Student: A glutamate sits on a helix of this target, a PqqD family protein, right beside its only tryptophan. I want to understand how a nanobody fits around it.

The target sequence is MSDNNITLNSTVSRKDDVLDCNVDNETVLMSMDTGSYISTNKQAAIIWELIEQPKNITDIVKALTLSFNVDTEQCQSDVLSFIANMQKENLVTIQN

The starting nanobody is EVQLVESGGGLVQAGGSLRLSCVASGINVSTALLAWYRQPPGNERDWVATIGRRLILYADSVKGRFTVSRDNAKNTLYLQMNSLEPEDTATYYCWDLRRDIWGQGTLVTVSS

The two are predicted to dock like this:
């Protein structure tokens, strides 16, 4: 739904009141507002760390492309999908 | 202003251990998102490990053998490498993911 408003020029911020913890080398994020949560893979866990301060999606893509030596187009698609899911679960805000 | 300087590389026999250091200036390692990478001779850089404030990740090829840590008083990131194999031969770099700043690297050679 809201991923139509997310572009490479968008800035991503963590919402307040999100709880995070590591379980078995995975990061779990939970919205205290809604009680919903997600378990993250390695890429999403790095995204969560990168947005401890607001971060432009282009910069997120650059960091992940370098981190995992993956094709830039595939990385862009994956990052946009992760961010859209985090927004859906009320974990981040997007600023255009 | 941000600088990362690796050291501790050298020649080591297979099965041996080595600890690499990455001294940081212009950032605090306690809160930074930092990574170790390696570049084997003639190959592309491979990710080794990432450490953030609440995050520690390892590549499958090094998990259980390598340990990343930091000493906040010395503003230094460490990579403890145990059970070294010839395939671990590479130049090792530390990297600040947020700022896209790399060190100059330190060469590790593992002989059989």
């Amino acid at each position: 739904m809201s991923d139509n408003n997310i572009t490479l020029n968008s800035t991503v911020s963590r919402k307040d009141d999100v709880l995070d913890c590591n379980v078995d080398n995975e990061t779990v994020l939970m919205s205290m507002d809604t009680g919903s949560y997600i378990s993250t893979n390695k890429q999403a866990a790095i995204i969560w760390e990168l947005i401890e301060q607001p971060k432009n999606i282009t910069d997120i893509v650059k960091a992940l492309t370098l981190s995992f030596n993956v094709d830039t187009e595939q990385c862009q698609s994956d990052v946009l999908s992760f961010i859209a899911n985090m927004q859906k679960e009320n974990l981040v805000t997007i600023q255009n | 202003e941000v600088q990362l300087v690796e050291s501790g590389g050298g020649l080591v026999q297979a099965g041996g251990s080595l600890r690499l250091s990455c001294v940081a200036s212009g950032i605090n390692v306690s809160t930074a998102l930092l990574a170790w990478y390696r570049q084997p001779p003639g190959n592309e850089r491979d990710w080794v490990a990432t450490i953030g404030r609440r995050l520690i990740l390892y590549a499958d090829s090094v998990k259980g053998r390598f340990t990343v840590s930091r000493d906040n008083a010395k503003n230094t990131l460490y990579l403890q490498m145990n059970s070294l194999e010839p395939e671990d031969t590479a130049t090792y770099y530390c990297w600040d993911l947020r700022r896209d700043i790399w060190g100059q690297g330190t060469l590790v050679t593992v002989s059989s």

Tutor: That is target E49, which the binder approaches with CDR1, CDR2 and CDR3. Numbering runs sequentially along each chain, without an antibody scheme. All structures and binding outcomes here are computational estimates, and none has been measured. Each design is compared with the parent, the best one so far.

Student: I need a binder at least as good as the parent. Does L33V clear that bar?

Tutor: No, it is predicted to fall short. Binder L33, in CDR1, rests against target E49 and L50. Valine is a carbon shorter and might reach them less well in this parent, but the design has no reliable pose to check.

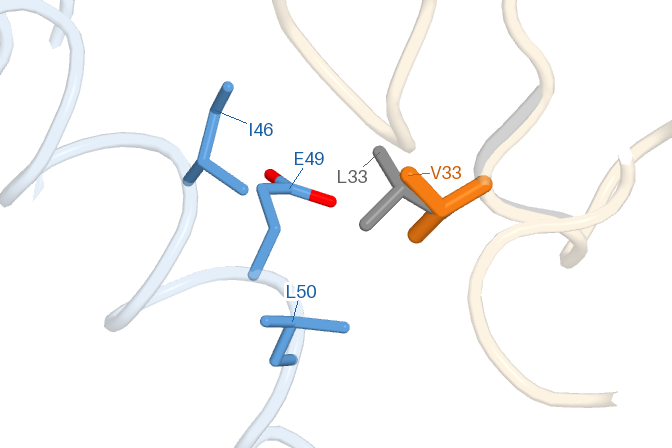
L33V is overlaid on the parent's pose near target I46, E49 and L50, with the old side chain gray, the new one orange and target residues blue. Dashes in these pictures mark polar contacts in a single prediction; the text counts only contacts that most of the models share.

Student: Which describes G52E, a stronger binder or a weaker one?

Tutor: A weaker one, by prediction. Binder G52, in CDR2, only grazes target E49. Glutamate adds bulk and negative charge near that acid, a plausible conflict, though its placement is uncertain.

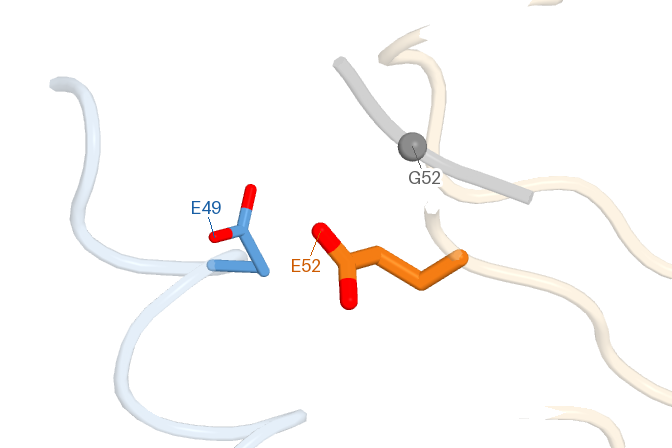
G52E is shown with target E49.

Student: Is R53I better, worse or the same?

Tutor: Worse, as modelled. In CDR2, binder R53 forms a salt bridge with target E52, and its backbone hydrogen-bonds to E49. No dependable pose emerges with isoleucine, which cannot supply the charge for that bridge.

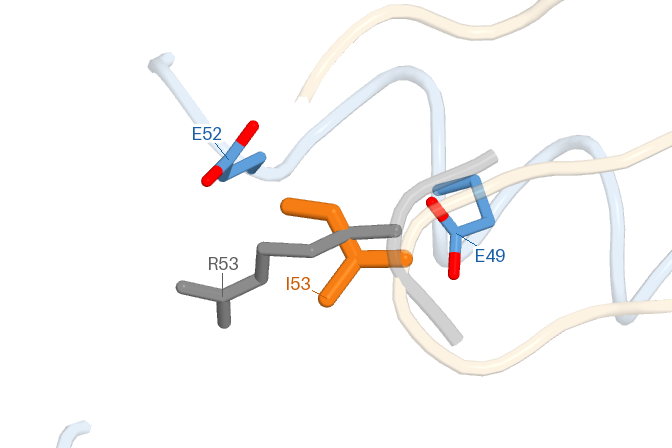
R53I is shown with target E49 and E52.

Student: True or false: L55P strengthens binding.

Tutor: False; predicted binding gets weaker. Binder L55, also in CDR2, lies against target A45, I46 and E49. Proline has less reach and constrains the backbone, either of which could explain why the complex no longer settles.

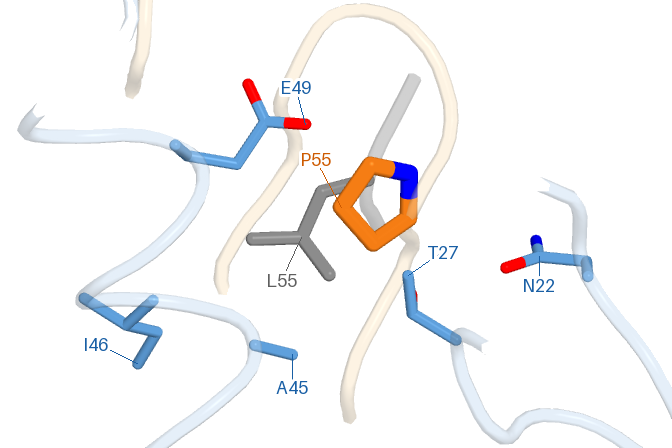
L55P is shown with target N22, T27, A45, I46 and E49.

Student: Do T31Y, G52M, R54H and R98H together compromise recognition?

Tutor: Yes, in the prediction. Binder T31 and G52 hardly meet the target, whereas R54 pairs with target D20 and R98, in CDR3, with E52. Mostly neutral histidines would replace those salt bridges poorly, but with four substitutions and no trustworthy pose, none can be singled out.

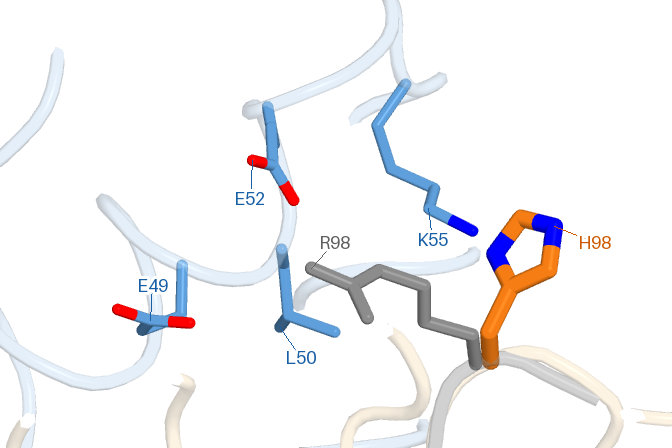
R98H is overlaid on the parent's pose near target E49, L50, E52 and K55.

Student: Do L33I, L97F and R98N weaken or strengthen the association?

Tutor: They are predicted to weaken it. Binder L33 changes shape, and L97, a CDR3 residue brushing target I46, L50, A63 and S67, grows a ring. Position 98 again loses the charge that pairs with E52. That is suggestive, but the pose is unresolved and the cause is not isolated.

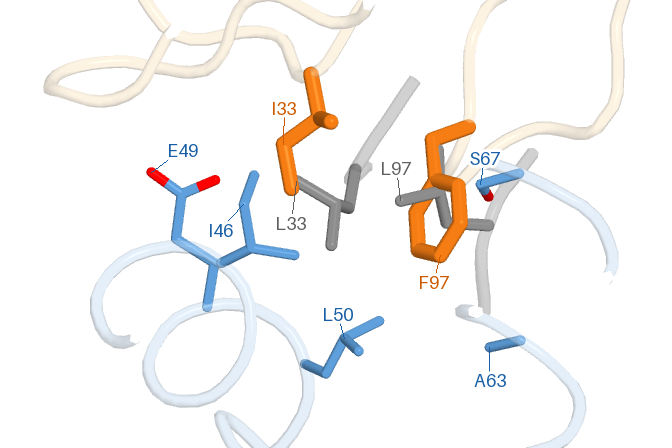
L97F and L33I are shown with target I46, E49, L50, A63 and S67.

Student: Does L55R at least match the parent?

Tutor: No, its computed binding falls short, with no convincing pose. Arginine might seem a partner for target E49, but the leucine also covers A45 and I46. A charged group probably suits that nonpolar patch poorly.

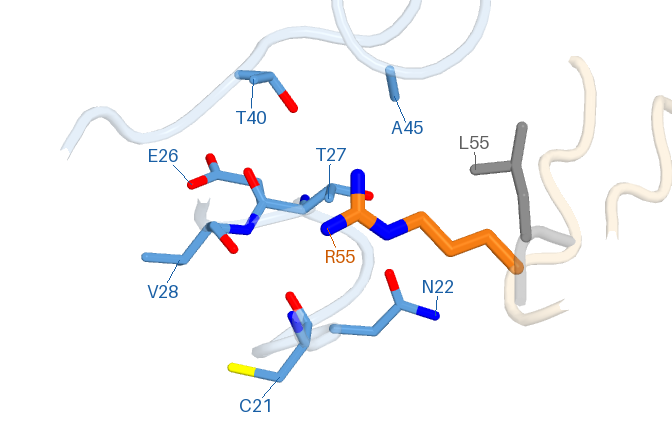
L55R is overlaid on the parent's pose near target N22, E26, T27 and A45.

Student: Is the T31S design stronger or weaker?

Tutor: Neither; it is expected to bind about equally. Binder T31, in CDR1, just skims target E52, and serine makes no lasting contact. The lost methyl seems to do little.

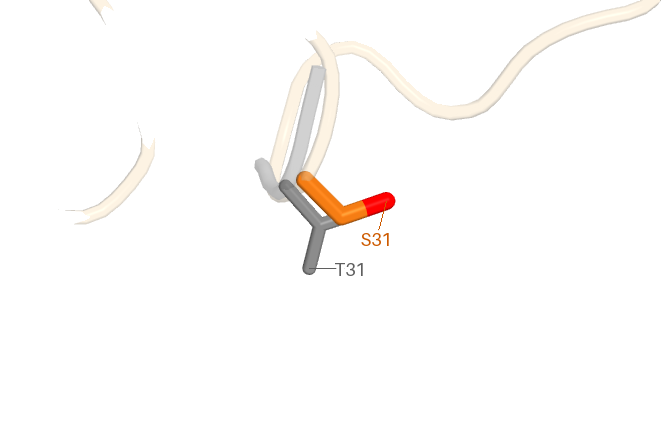
T31S is shown with no target residue close enough to draw.

Student: Is L33Y better, worse or the same?

Tutor: Worse, by prediction. A large ring with a hydroxyl may crowd the spot where leucine meets target E49 and L50, though there is no firm pose to confirm it. The starting design remains the parent.

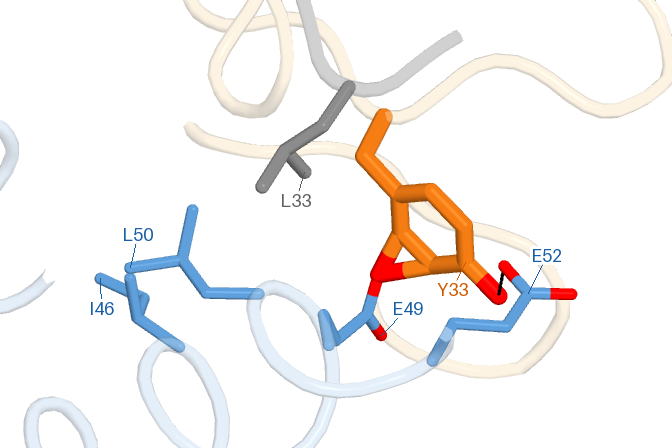
L33Y is shown with target I46, E49, L50 and E52.

Student: True or false: L33A, Y58M, W95M and D100Y together strengthen binding.

Tutor: False; modelled binding is essentially unchanged. Binder A33 scarcely reaches target E49, M95 keeps only L66 of tryptophan's partners, and position 58 moves its backbone hydrogen bond from K42 to N25. Binder Y100 trades a salt bridge with target K62 for packing on K62, A63 and L66 and a hydrogen bond to the D59 backbone. Gains may offset losses, and the parent stays.

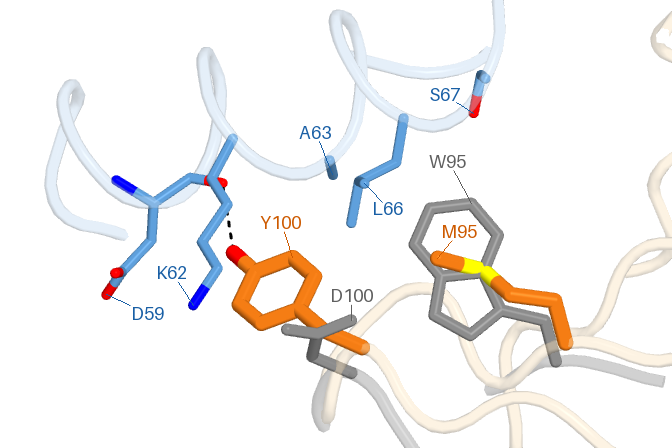
D100Y and W95M are shown with target D59, K62, A63, L66 and S67.

Student: Does R54S compromise recognition?

Tutor: No, predicted recognition is about the same. Binder position 54, in CDR2, gives up its salt bridge to target D20 and backbone bond to N22, while serine hydrogen-bonds to E49. The bridge from binder D100 to target K62 also goes. Both bridges appear dispensable here, but the design does not replace the parent.

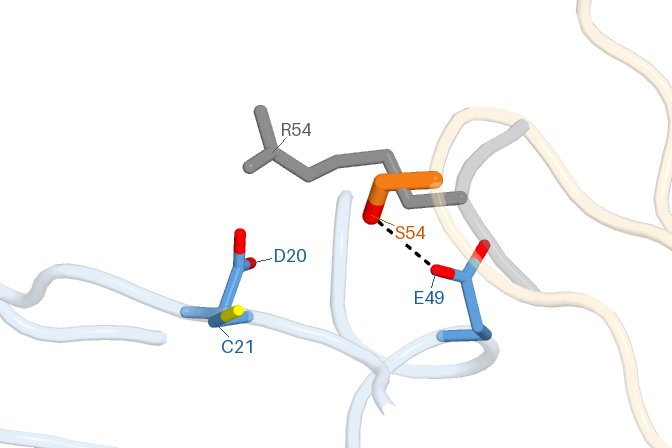
R54S is shown with target D20, C21 and E49.

Student: Does L97N weaken or strengthen the association?

Tutor: It strengthens the predicted association, and becomes the parent. Where leucine makes only glancing contact, asparagine hydrogen-bonds to target S67 and the backbone of A63. Its amide seems to suit these polar groups, enough to outweigh losses that include the salt bridges of binder R98 and D100.

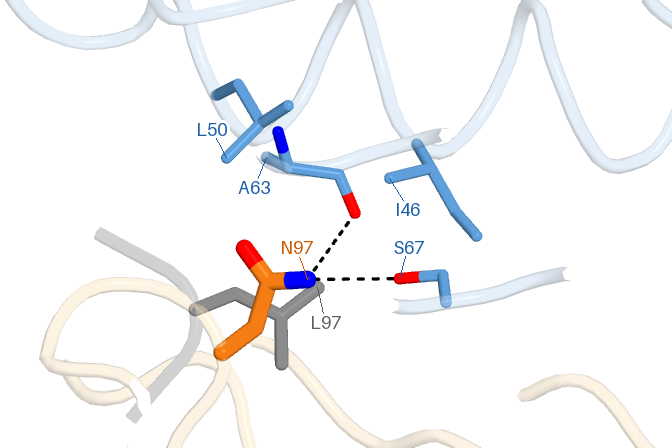
L97N is shown with target I46, L50, A63 and S67.

Student: Does L55V equal or surpass this parent?

Tutor: No, it is computed to fall short. Valine retains target E49 but loses A45 and I46, and binder R54 loses a hydrogen bond to the D20 backbone. In this pose, the shorter side chain apparently leaves the nonpolar patch uncovered.

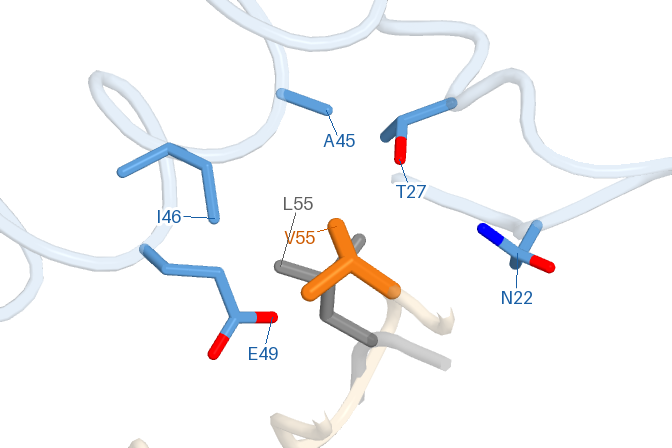
L55V is shown with target N22, T27, A45, I46 and E49.

Student: Does R54L make a stronger binder or a weaker one?

Tutor: A weaker one, as modelled. Leucine settles against target D20, C21 and T27, with backbone bonds to N22 and E49. Binder R53 takes over the D20 salt bridge but comes near the like-charged target R14, and binder W47 leaves K42. Since serine is tolerated, I suspect this rearrangement more than the missing charge.

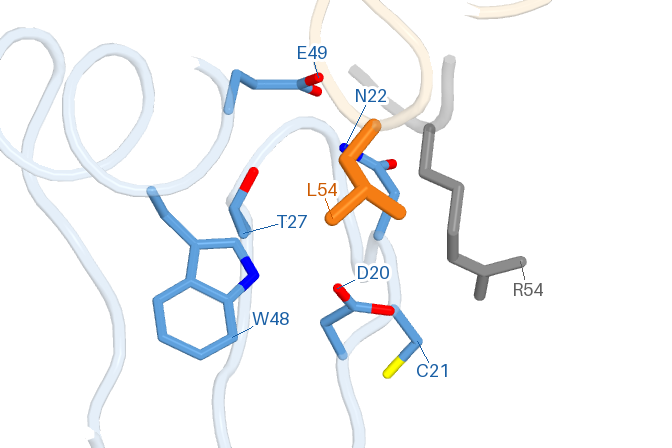
R54L is shown with target D20, C21, N22, T27 and E49.

Student: Is L55M better, worse or the same?

Tutor: Better, by prediction, so it is carried forward with L97N. Methionine keeps target A45, I46 and E49 and adds N22. Its longer, flexible chain probably extends the packing while still covering the nonpolar patch.

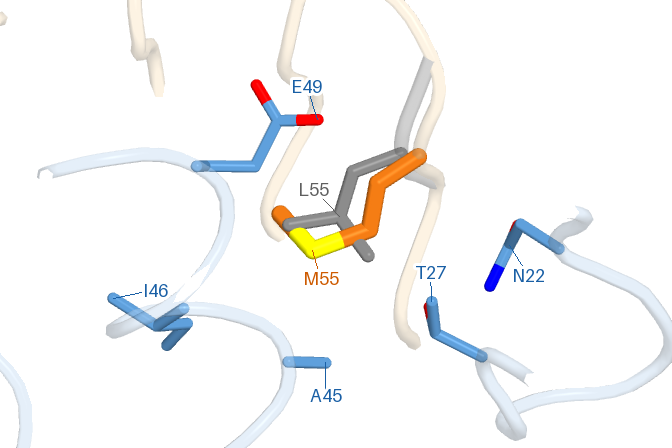
L55M is shown with target N22, T27, A45, I46 and E49.

Student: True or false: R54L strengthens binding now that the binder has M55.

Tutor: False; predicted binding gets far weaker. Leucine again lies against target D20 and C21, and binder R53 turns toward D20 and R14, losing its bridge to E52. Binder M55 loses N22 and W47 loses K42. The neighboring CDR2 residues seem to depend on one another.

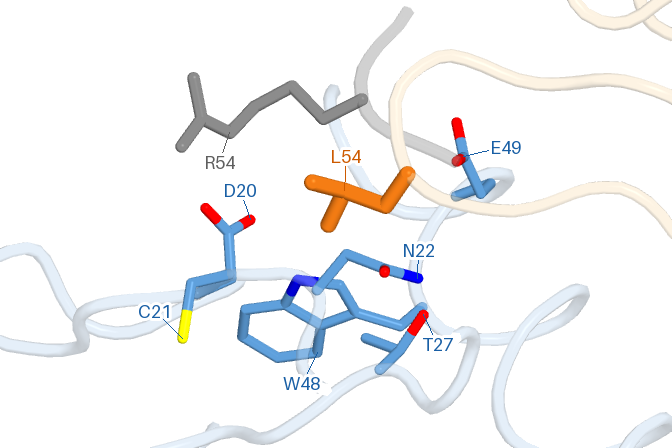
R54L in the M55 parent is shown with target D20, C21, N22 and E49.

Student: Do R54L, M55V, W95F and N97L together compromise recognition?

Tutor: No, predicted recognition improves, and this is the new parent. The pose shifts. Binder L54 nestles against target D20, C21, T27 and E49, while V55 meets I46 and bonds to E49 through its backbone. In CDR3, F95 keeps only target L66, and L97 gives up asparagine's hydrogen bonds. Framework Y37 gains hydrogen bonds to target S67 and the L66 backbone. Leucine at 54 and valine at 55 each fare worse alone, so the shifted pose may accommodate them, but no single substitution earns the credit.

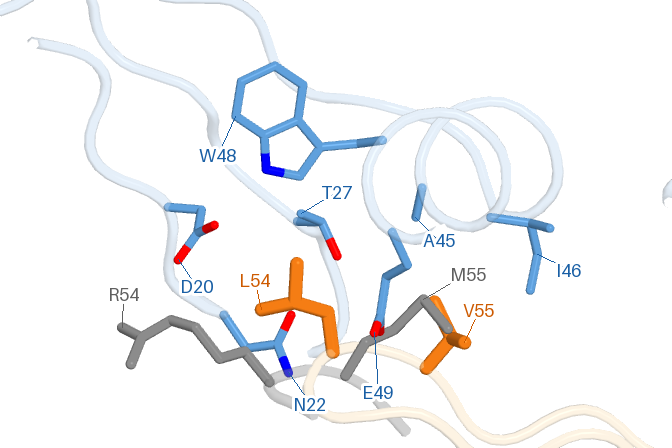
R54L and M55V are shown with target D20, N22, T27, I46 and E49.

Student: Do R53E, L54Q and L97R weaken or strengthen the association?

Tutor: They greatly weaken it in the prediction, leaving no credible pose. Glutamate reverses the binder charge that pairs with target D20, glutamine makes a packed position polar, and arginine brings charge near L50 and A63. Any of these could contribute.

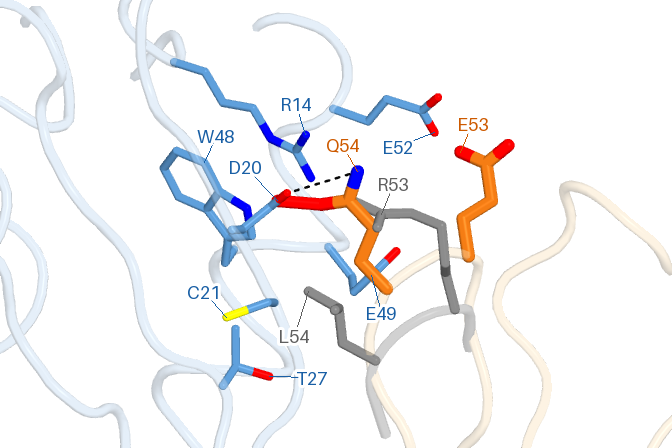
L54Q and R53E are shown with target R14, D20, C21, T27, E49 and E52.

Student: Is a design with L33V, L57M and F95L at least as good as the parent?

Tutor: Yes, it is predicted to surpass it and is kept. Binder V33 holds target E49 and L50 and adds I46. In CDR2, M57 exchanges I46 for Q43 while keeping K42 and F68. Binder L95 makes no persistent contact, but L97 now rests on target A63 and the I56 backbone bonds to K42. L33V alone fares worse in the starting design, so its fit probably depends on its surroundings; the three effects cannot be separated.

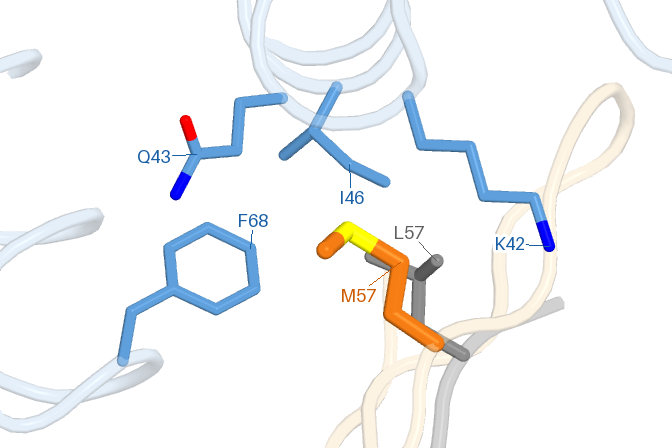
L57M is shown with target K42, Q43, I46 and F68.

Student: Which design is best overall?

Tutor: That last one, which differs from the start by L33V, R54L, L55V, L57M and W95L. Its predicted binding is far better than the start's, with moderate confidence in the interface.

Its sequence is EVQLVESGGGLVQAGGSLRLSCVASGINVSTAVLAWYRQPPGNERDWVATIGRLVIMYADSVKGRFTVSRDNAKNTLYLQMNSLEPEDTATYYCLDLRRDIWGQGTLVTVSS

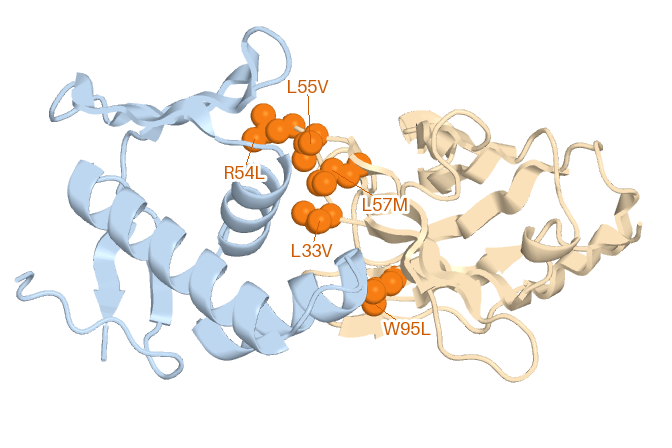
The final complex shows the target in pale blue, the binder in pale orange and side chains differing from the start as orange spheres.

Student: What does this target want from a binder?

Tutor: The predictions favor nonpolar, nonaromatic side chains at binder positions 33, 55 and 57, covering the target helix from K42 to L50. Their best size depends on the pose: methionine helps at 55 alone, valine only appears in improved designs alongside other substitutions, and the same holds for leucine at 54.

They also favor arginines at binder 53 and 98, facing target D20 and E52, and backbone hydrogen bonds from CDR2 to N22, K42 and E49. Framework Y37 and W47, never varied, hold the target stretch from L66 to N69. Near target A63 and S67, binder 97 can hydrogen-bond as asparagine or pack as leucine, while 95 need not be aromatic.

The predictions argue against proline or arginine at binder 55, tyrosine at 33, glutamate at 52 and removing the charge at 53. They also caution against dismissing a substitution after seeing it in only one parent.